# Fitting a minibinder to an ABC transporter ATP-binding protein

How can a small helical protein cover greasy side chains while also satisfying the charges around them? That is the problem posed by this site on a metal ABC transporter ATP-binding protein from Actinomycetota, where nonpolar residues lie among aspartates, arginines and proline-rich loops. All structures and outcomes here are computed, and none is measured.

Target sequence: MSQETVATVAAEPWTPTSTGPSLSLTPSDLGLDVGATTPAIALGDVAVGYGRTTVLSGLSLTVDRGELVGIVGPSGSGKSTLLRLLTAGADRHRGRVEVLGGRVHRRPPPRVGYVPQLDNVDRTFPLSVLQVVLLGDTAGSARLPWFSRAERDRAHDLLDRLGLDGLHGRRLSALSGGQQQRAFVARALFRRSELLLLDEPTSGVDPTTRRDVLGVLAELHRTGLTVVLTTHDLNAVAAHLPRVVCLNGRITADGHPNSVLTPEVLAATYGGEMRVFTERGRVVVVDAPPPGLAPSVLRDDEVAS

Starting binder, 64 residues: MSYKEAKRYLELRRNKFLQIILKDVVRNVYADEFDKMSKKERKKKFKEYLEKYLKKVLKQFYPL

Structure prediction before any mutation:
């Protein structure tokens, strides 16, 4: 007997509530082709593997331009393999893979930015914030360290708009985790990316930094950029993202979190029992207790009258 | 190469995020060349080009 009710699909996307400056970016600032009609990602019956091992199979997915999508799944589900596929880093694949209207083979698709999972950047990292951004541009990177005045001016402008004004000369390692994230986003934008791929952008960060990161991504999405991120945080996805793709070797579900994050889908994706509740039109996911152990509950409503 | 340069070179070589950035640069700058190579040749040349950029960083950003 399920007590869960799936909320409406029309739940509003993530918006900042009380944190961070508004990014002052326009589609023109990002170099977006506002007239483009091809999907940002189009996968048709894709399989990916190495040796005799298949990591992903039967993969069909369309991500339209301007979408904000979360990809969820357990360790070993193929999330990193999917990101490698989209950047031409997969060893072998079958099926149709198109990114921004072009087929993906061996060469990295242009106008795709990758933001890696960030750990603390240690003190031996030699580059300034400005230098990290400048290395996003292929033509400029071939000329390291001889970047043109125009290249440096554009990098400064992006940094200023991302709330890093005055920090361009600082070592990246001297920035906070949220500032380091913005620097890597600036690098991807300097490349003139139309699609951002982010690997666990909220992993291992405190709640304030998580909100700042999601705020930046929401603003970029609002500006028209296509954003795809991987995460293990089901409740952040349920609360903040308009679309989730559940992955475990194949796509097990794809849609609005309120429609997709059901006990059945979560069992198929994660293999464990999960409870799903609705709170003020949002889905909340909680692990089921181990057999023989009662759930921990707060008794405030028993005391309060 | 001096002792100081060798020490700094090893330090840069082990730096995770520098490697991420430089590998991305090499993949994109040399994409046309790599597209024409065998898998074995690409791996060899990728390492060579990566070392080229690592040495550029050493020269420019760690003064001797």
């Amino acid at each position: 007997m399920s007590q869960e009710t799936v909320a409406t699909v029309a739940a509003e996307p993530w918006t900042p509530t009380s944190t961070g400056p508004s990014l002052s970016l326009t589609p023109s600032d990002l170099g977006l082709d506002v007239g483009a009609t091809t999907p940002a990602i189009a996968l048709g019956d894709v399989a990916v593997g190495y040796g005799r091992t298949t990591v992903l199979s039967g993969l069909s997915l369309t991500v339209d331009r301007g979408e904000l999508v979360g990809i969820v799944g357990p360790s070993g589900s193929g999330k990193s393999t999917l990101l490698r596929l989209l950047t031409a880093g997969a060893d072998r694949h079958r099926g149709r893979v198109e990114v921004l209207g072009g087929r993906v083979h061996r060469r990295p698709p242009p106008r795709v930015g990758y933001v890696p999972q960030l750990d603390n950047v240690d003190r031996t990292f030699p580059l300034s914030v400005l230098q990290v951004v400048l290395l996003g541009d292929t033509a400029g990177s071939a000329r390291l360290p001889w970047f043109s005045r125009a290249e440096r001016d554009r990098a400064h402008d992006l940094l200023d708009r991302l709330g890093l004004d005055g920090l361009h000369g600082r070592r990246l390692s001297a920035l906070s985790g949220g500032q380091q994230q913005r620097a890597f986003v600036a690098r991807a934008l300097f490349r003139r990316s139309e699609l951002l791929l982010l690997d666990e952008p909220t992993s291992g960060v405190d709640p304030t930094t998580r909100r700042d990161v999601l705020g930046v991504l929401a603003e970029l999405h609002r500006t028209g950029l296509t954003v795809v991120l991987t995460t293990h945080d089901l409740n952040a996805v349920a609360a903040h993202l308009p679309r989730v793709v559940c992955l475990n070797g194949r796509i097990t579900a794809d849609g609005h979190p309120n429609s997709v994050l059901t006990p059945e889908v979560l069992a198929a994706t994660y293999g464990g029992e999960m409870r799903v509740f609705t709170e003020r039109g949002r889905v909340v996911v909680v692990d089921a207790p181990p057999p023989g152990l009662a759930p921990s509950v707060l008794r405030d409503d028993e005391v309060a009258s | 190469m001096s002792y100081k340069e060798a020490k700094r070179y090893l330090e840069l070589r082990r730096n995770k995020f520098l490697q991420i950035i430089l590998k991305d640069v090499v993949r994109n700058v040399y994409a046309d060349e790599f597209d024409k190579m065998s898998k074995k040749e690409r791996k060899k040349k990728f390492k060579e080009y990566l070392e080229k950029y690592l040495k550029k960083v050493l020269k420019q950003f760690y003064p001797l």

Each trial makes one substitution in the current lead, the best design so far, and is judged against it.

## Trial 1: Leu12Asn

Q: Binder Leu12, in the first helix, rests on target Pro126. Does Leu12Asn retain, exceed or fall short of the current lead's predicted binding?

A: It falls short, and no reliable pose emerges. A polar amide is probably a poor cover for proline's hydrocarbon ring.

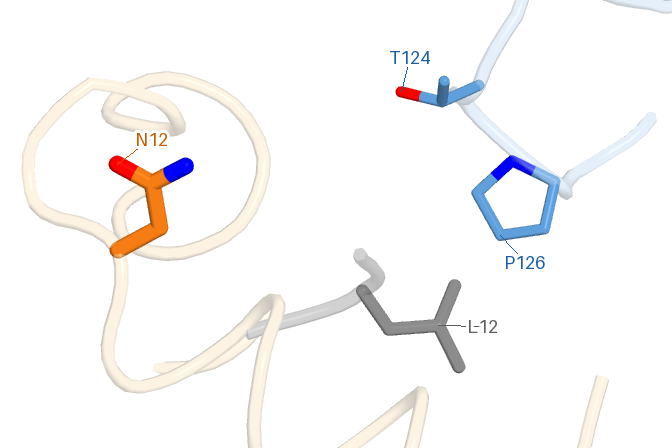
Leu12Asn overlaid on the earlier pose near Thr124 and Pro126, with the old side chain gray, the new one orange and target residues blue. Throughout, dashed lines are the polar contacts of just the one model drawn; the text counts only contacts that most of the models share.

## Trial 2: Phe17Thr

Q: Binder Phe17, in the second helix, lies against target Leu118, Asp119, Val121 and Phe125. Does Phe17Thr strengthen the binder's hold?

A: No, predicted binding gets much weaker, and the placement is uncertain. Threonine is likely too small to span this loop surface.

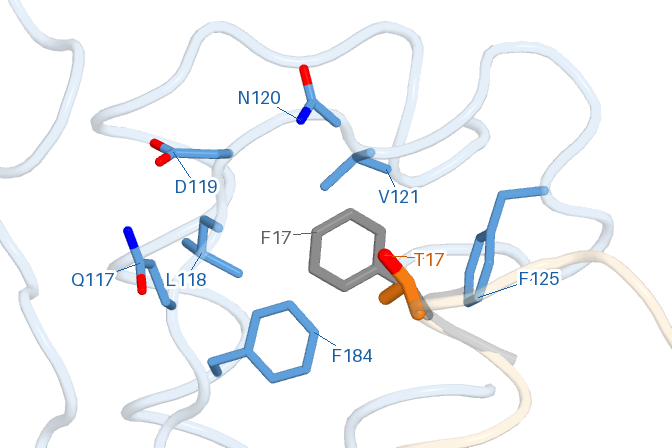
Phe17Thr with target Leu118, Asp119, Val121 and Phe125.

## Trial 3: Leu18Tyr

Q: Binder Leu18, in the second helix, meets target Phe125, Pro126 and Leu127. Is binding stronger or weaker with Leu18Tyr?

A: Weaker, as modelled. Tyrosine keeps Phe125 and Leu127 but loses Pro126. Binder Phe61 gains target Leu135, while binder Val57 leaves Pro126 and binder Asp35 loses its salt bridge to target Arg107. The bulkier ring may disturb the wider fit.

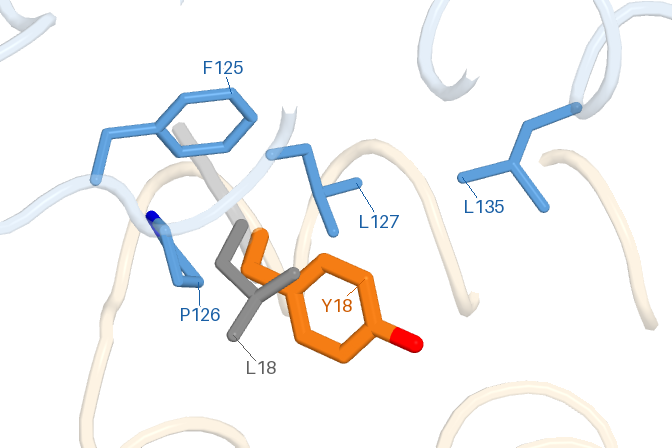
Leu18Tyr with target Phe125, Pro126, Leu127 and Leu135.

## Trial 4: Lys16Arg

Q: Binder Lys16, early in the second helix, forms a salt bridge with target Asp119. Any binding benefit from Lys16Arg?

A: None; it is a large predicted liability, leaving no dependable pose. The charge is preserved, so arginine's longer, flatter shape may be responsible.

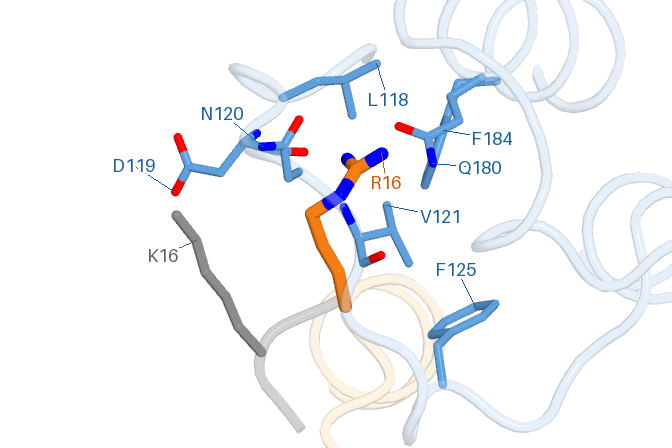
Lys16Arg overlaid on the earlier pose near target Leu118, Asp119 and Asn120.

## Trial 5: Phe17Val

Q: Phe17Val replaces the binder ring that covers target Leu118, Asp119, Val121 and Phe125. Does it match, beat or trail the current lead?

A: It trails far behind in predicted binding, with no settled placement. Nonpolar valine fares badly just as threonine does, suggesting that this position needs size or aromatic character.

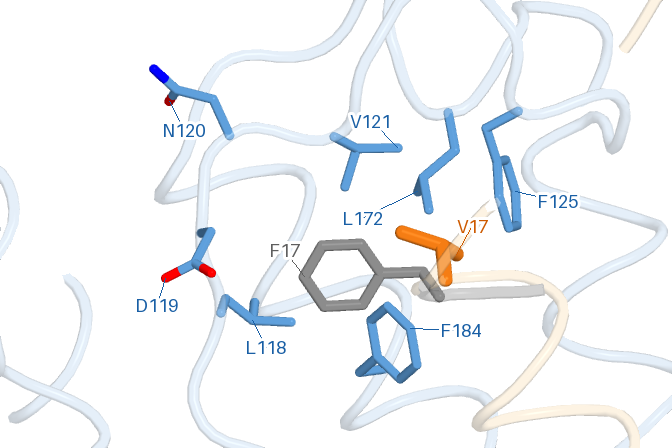
Phe17Val overlaid on the earlier pose near target Leu118, Val121 and Phe125.

## Trial 6: Ile21Asp

Q: Binder Ile21, in the second helix, nestles among target Phe125, Val132, Leu135 and Phe184. Does Ile21Asp tighten the hold?

A: No, computed binding weakens sharply and the pose becomes doubtful. Stripping water from a carboxylate to bury it in a greasy pocket is probably too costly.

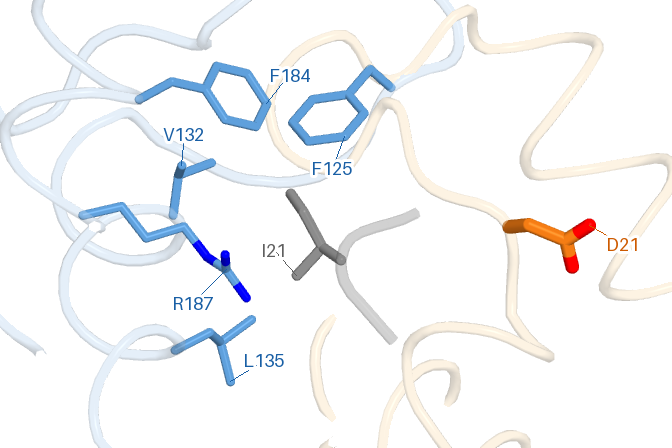
Ile21Asp overlaid on the earlier pose near target Phe125, Val132, Leu135 and Phe184.

## Trial 7: Asn28Ser

Q: Binder Asn28, farther along the second helix, touches target Pro108 and Thr138. Which word fits binding with Asn28Ser, stronger or weaker?

A: Weaker, by prediction. Serine makes no lasting contact, probably because it is too short. The binder shifts: its Asn15 loses hydrogen bonds to target Asp122 and Thr124, and its Leu18 leaves target Phe125.

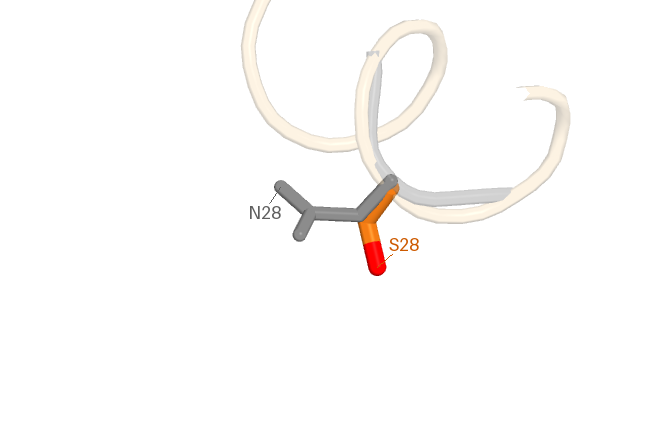
Asn28Ser with the old binder overlaid on the new pose and no target residue near enough to draw.

## Trial 8: Tyr53His

Q: Binder Tyr53, in the third helix, hydrogen-bonds to the backbone of target Ser141 and leans on Leu144. Is there any gain from Tyr53His?

A: None; the predicted loss is large, and the complex cannot be modelled reliably. Histidine may lack both the reach and the nonpolar surface this loop needs.

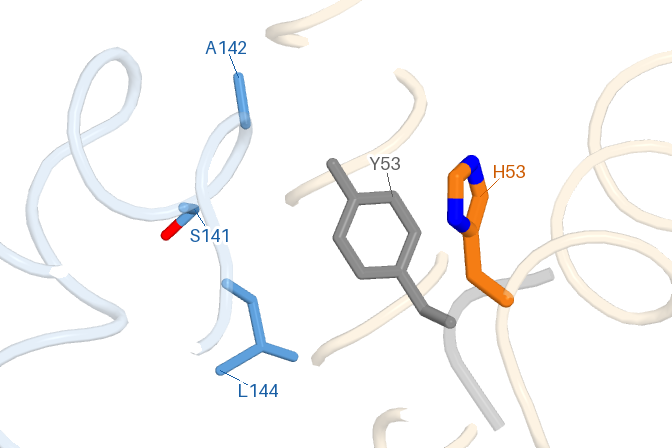
Tyr53His overlaid on the earlier pose near target Ser141, Ala142 and Leu144.

## Trial 9: Leu18Gln

Q: Leu18Gln alters the binder side chain resting on target Phe125, Pro126 and Leu127. Does it retain, exceed or fall short of the current lead's binding?

A: It falls far short in the prediction, without a trustworthy pose. Tyrosine costs less here, so the patch seems to prefer a nonpolar partner, ideally of leucine's size.

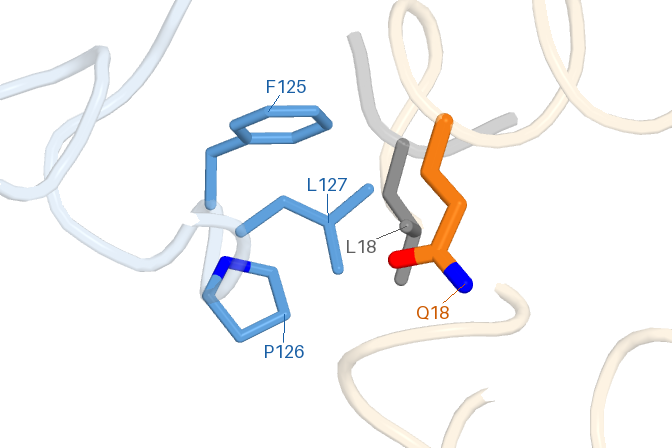
Leu18Gln with target Phe125, Pro126 and Leu127.

## Trial 10: Asn15Tyr

Q: Binder Asn15, in the loop between the first two helices, hydrogen-bonds to target Asp122 and Thr124 and touches Phe125. Does Asn15Tyr strengthen binding?

A: No, binding is expected to be far weaker, and the docking is uncertain. A large ring probably cannot reproduce the amide's close hydrogen bonds.

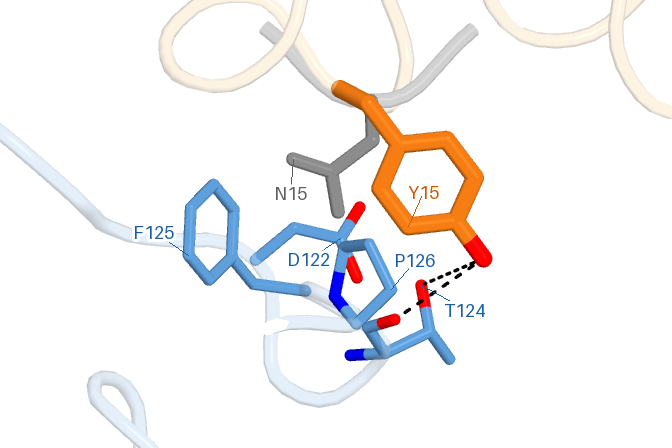
Asn15Tyr with target Asp122, Thr124, Phe125 and Pro126.

## Trial 11: Glu11Ser

Q: Binder Glu11, in the first helix, lies against target Thr124. Is the Glu11Ser variant a stronger or weaker binder?

A: Much weaker, as computed, with no convincing pose. This modest contact does not explain so large a drop; serine's lower helix propensity might contribute.

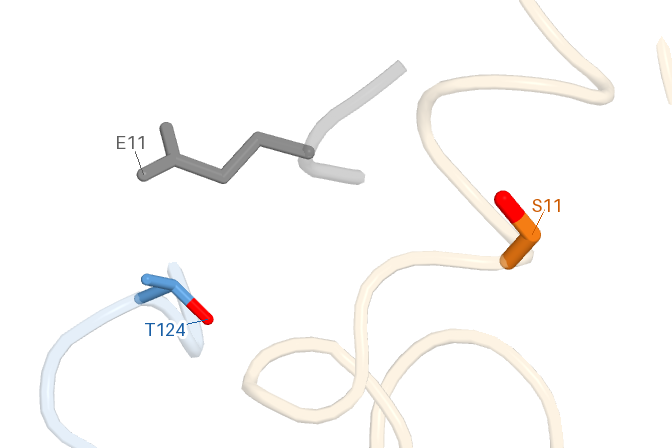
Glu11Ser overlaid on the earlier pose near target Thr124.

## Trial 12: Asp24Leu

Q: Binder Asp24, midway along the second helix, forms salt bridges with target Arg187 and Arg191. Any benefit from Asp24Leu?

A: None; it is a severe predicted liability, and the binder finds no clear position. Leucine offers the arginines no countercharge, which likely accounts for part of the loss.

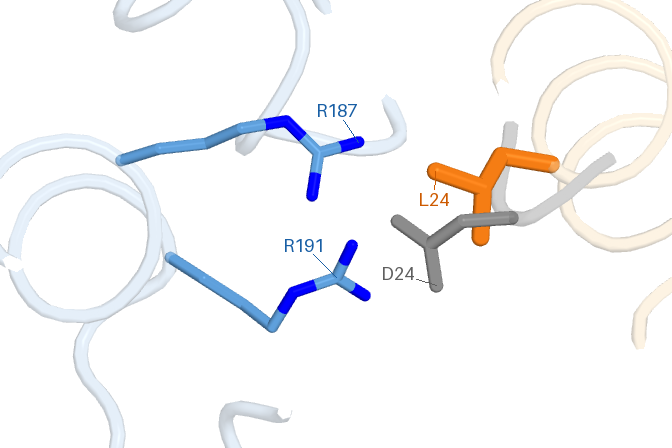
Asp24Leu overlaid on the earlier pose near target Arg187 and Arg191.

## Trial 13: Asp24Glu

Q: Asp24Glu lengthens the binder acid paired with target Arg187 and Arg191. Does it equal, surpass or trail the current lead?

A: Its predicted binding trails badly, and the pose is unreliable. Charge alone seems insufficient: aspartate's short reach may be what places the carboxylate against both arginines.

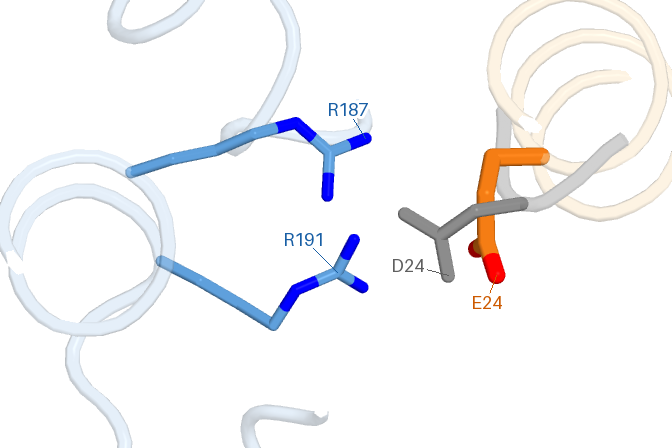
Asp24Glu overlaid on the earlier pose near target Arg187 and Arg191.

## Trial 14: Asn28Tyr

Q: Asn28Tyr puts a ring where the binder's amide touches target Pro108 and Thr138. Does it strengthen the hold?

A: Yes, it strengthens predicted binding, and the variant becomes the current lead. Tyrosine keeps both contacts, reaches target Pro109 and Arg191, and hydrogen-bonds to the Pro109 backbone. Aromatic rings stack well against prolines, and the contrast with serine suggests there is space here worth filling.

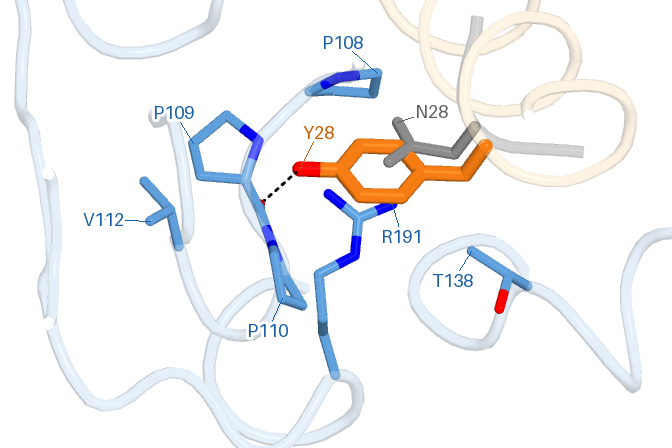
Asn28Tyr with target Pro108, Pro109, Thr138 and Arg191.

## Trial 15: Ala31Phe

Q: Binder Ala31, late in the second helix, sits against target Arg107. Does Ala31Phe make binding stronger or weaker?

A: Far weaker, in the model, with no credible placement. Rings can stack on arginine, but there is probably too little room here.

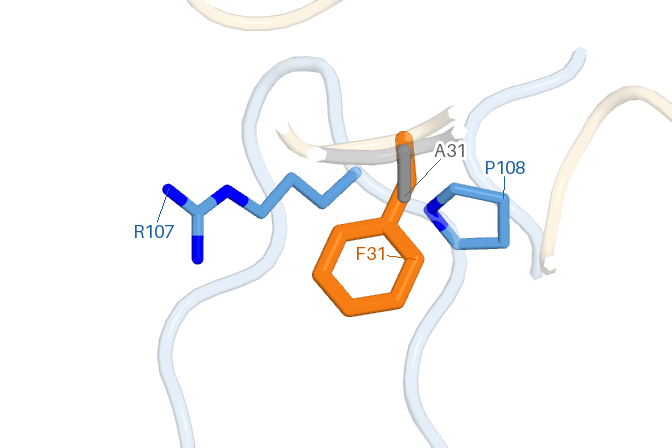
Ala31Phe with target Arg107 and Pro108.

## Trial 16: Val29Arg

Q: Binder Val29, in the second helix, touches target Thr138, Ser141 and Ala142. Any binding benefit from Val29Arg?

A: Yes, a predicted benefit, so it joins Asn28Tyr in the current lead. Arginine itself makes no persistent target contact. Elsewhere, binder Arg8 hydrogen-bonds to the target Thr124 backbone, binder Gln60 hydrogen-bonds to target Gln131, and binder Val57 reaches target Leu127. Binder Tyr53 loses target Ser141, and binder Ile21 loses target Arg187. The gain may be indirect, and the contacts leave its cause unclear.

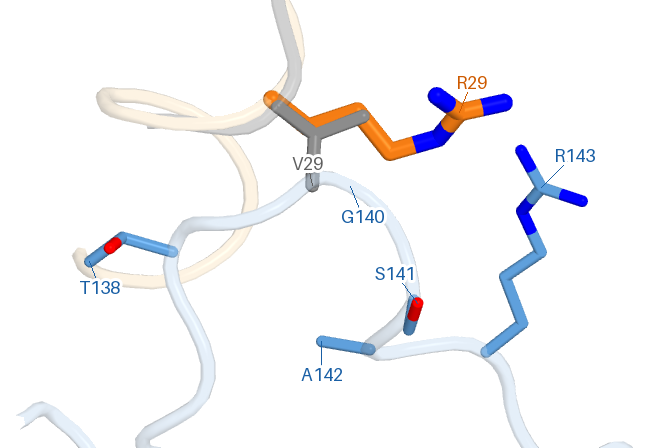
Val29Arg with target Thr138, Ser141, Ala142 and Arg143.

## Trial 17: Val57Ile

Q: Binder Val57, in the third helix, contacts target Pro126, Leu127 and Leu144. Does Val57Ile retain, exceed or fall short of the current lead's binding?

A: It roughly retains the predicted binding and is not carried forward. Isoleucine keeps Pro126 and Leu144 but loses Leu127, so the extra carbon seems to add nothing.

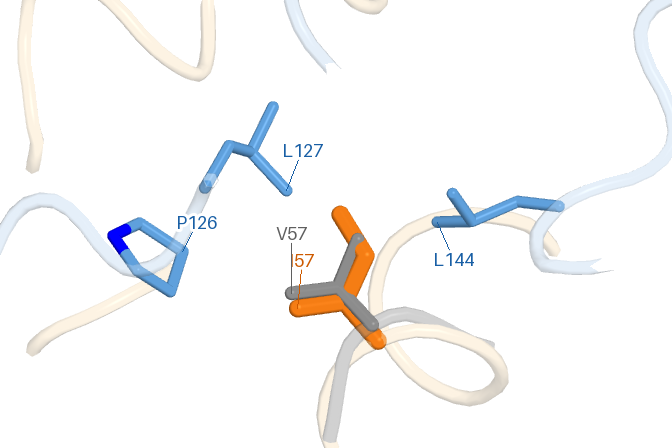
Val57Ile with target Pro126, Leu127 and Leu144.

## The final design

The best design carries Asn28Tyr and Val29Arg. It is predicted to bind far better than the start, with a confidently modelled interface.

Final sequence: MSYKEAKRYLELRRNKFLQIILKDVVRYRYADEFDKMSKKERKKKFKEYLEKYLKKVLKQFYPL

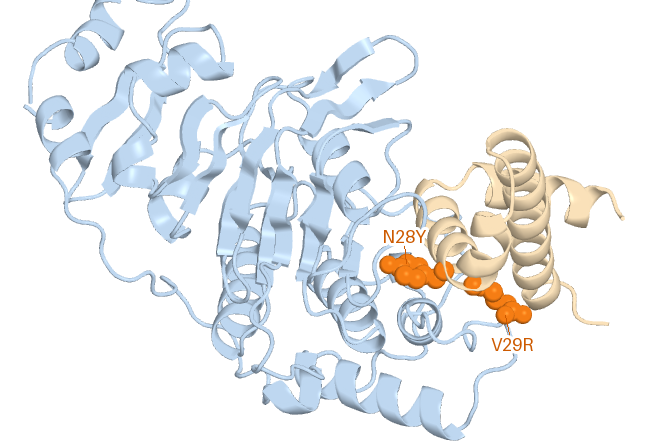
The final complex, target pale blue and binder pale orange, with side chains that differ from the start as orange spheres.

## What this target wants

The predictions favor a nonpolar center on the binder's second helix: a large ring at 17, leucine at 18 and isoleucine at 21, all gathered around target Phe125. Binder Leu12 and Tyr53 appear to support the flanks, and valine or isoleucine serves at 57.

Around that center, they favor closely fitted polar partners: binder Asn15 for target Thr124, Lys16 for target Asp119, and Asp24 for target Arg187 and Arg191. They also favor tyrosine at binder position 28 against the proline-rich loop, a small residue at 31 and, for less clear reasons, glutamate at 11 and arginine at 29.

The predictions argue against shrinking binder positions 17, 28 or 53, putting polar groups at 12, 18 or 21, and adding rings at 15, 18 or 31. Even swaps that preserve charge are disfavored at 16 and 24.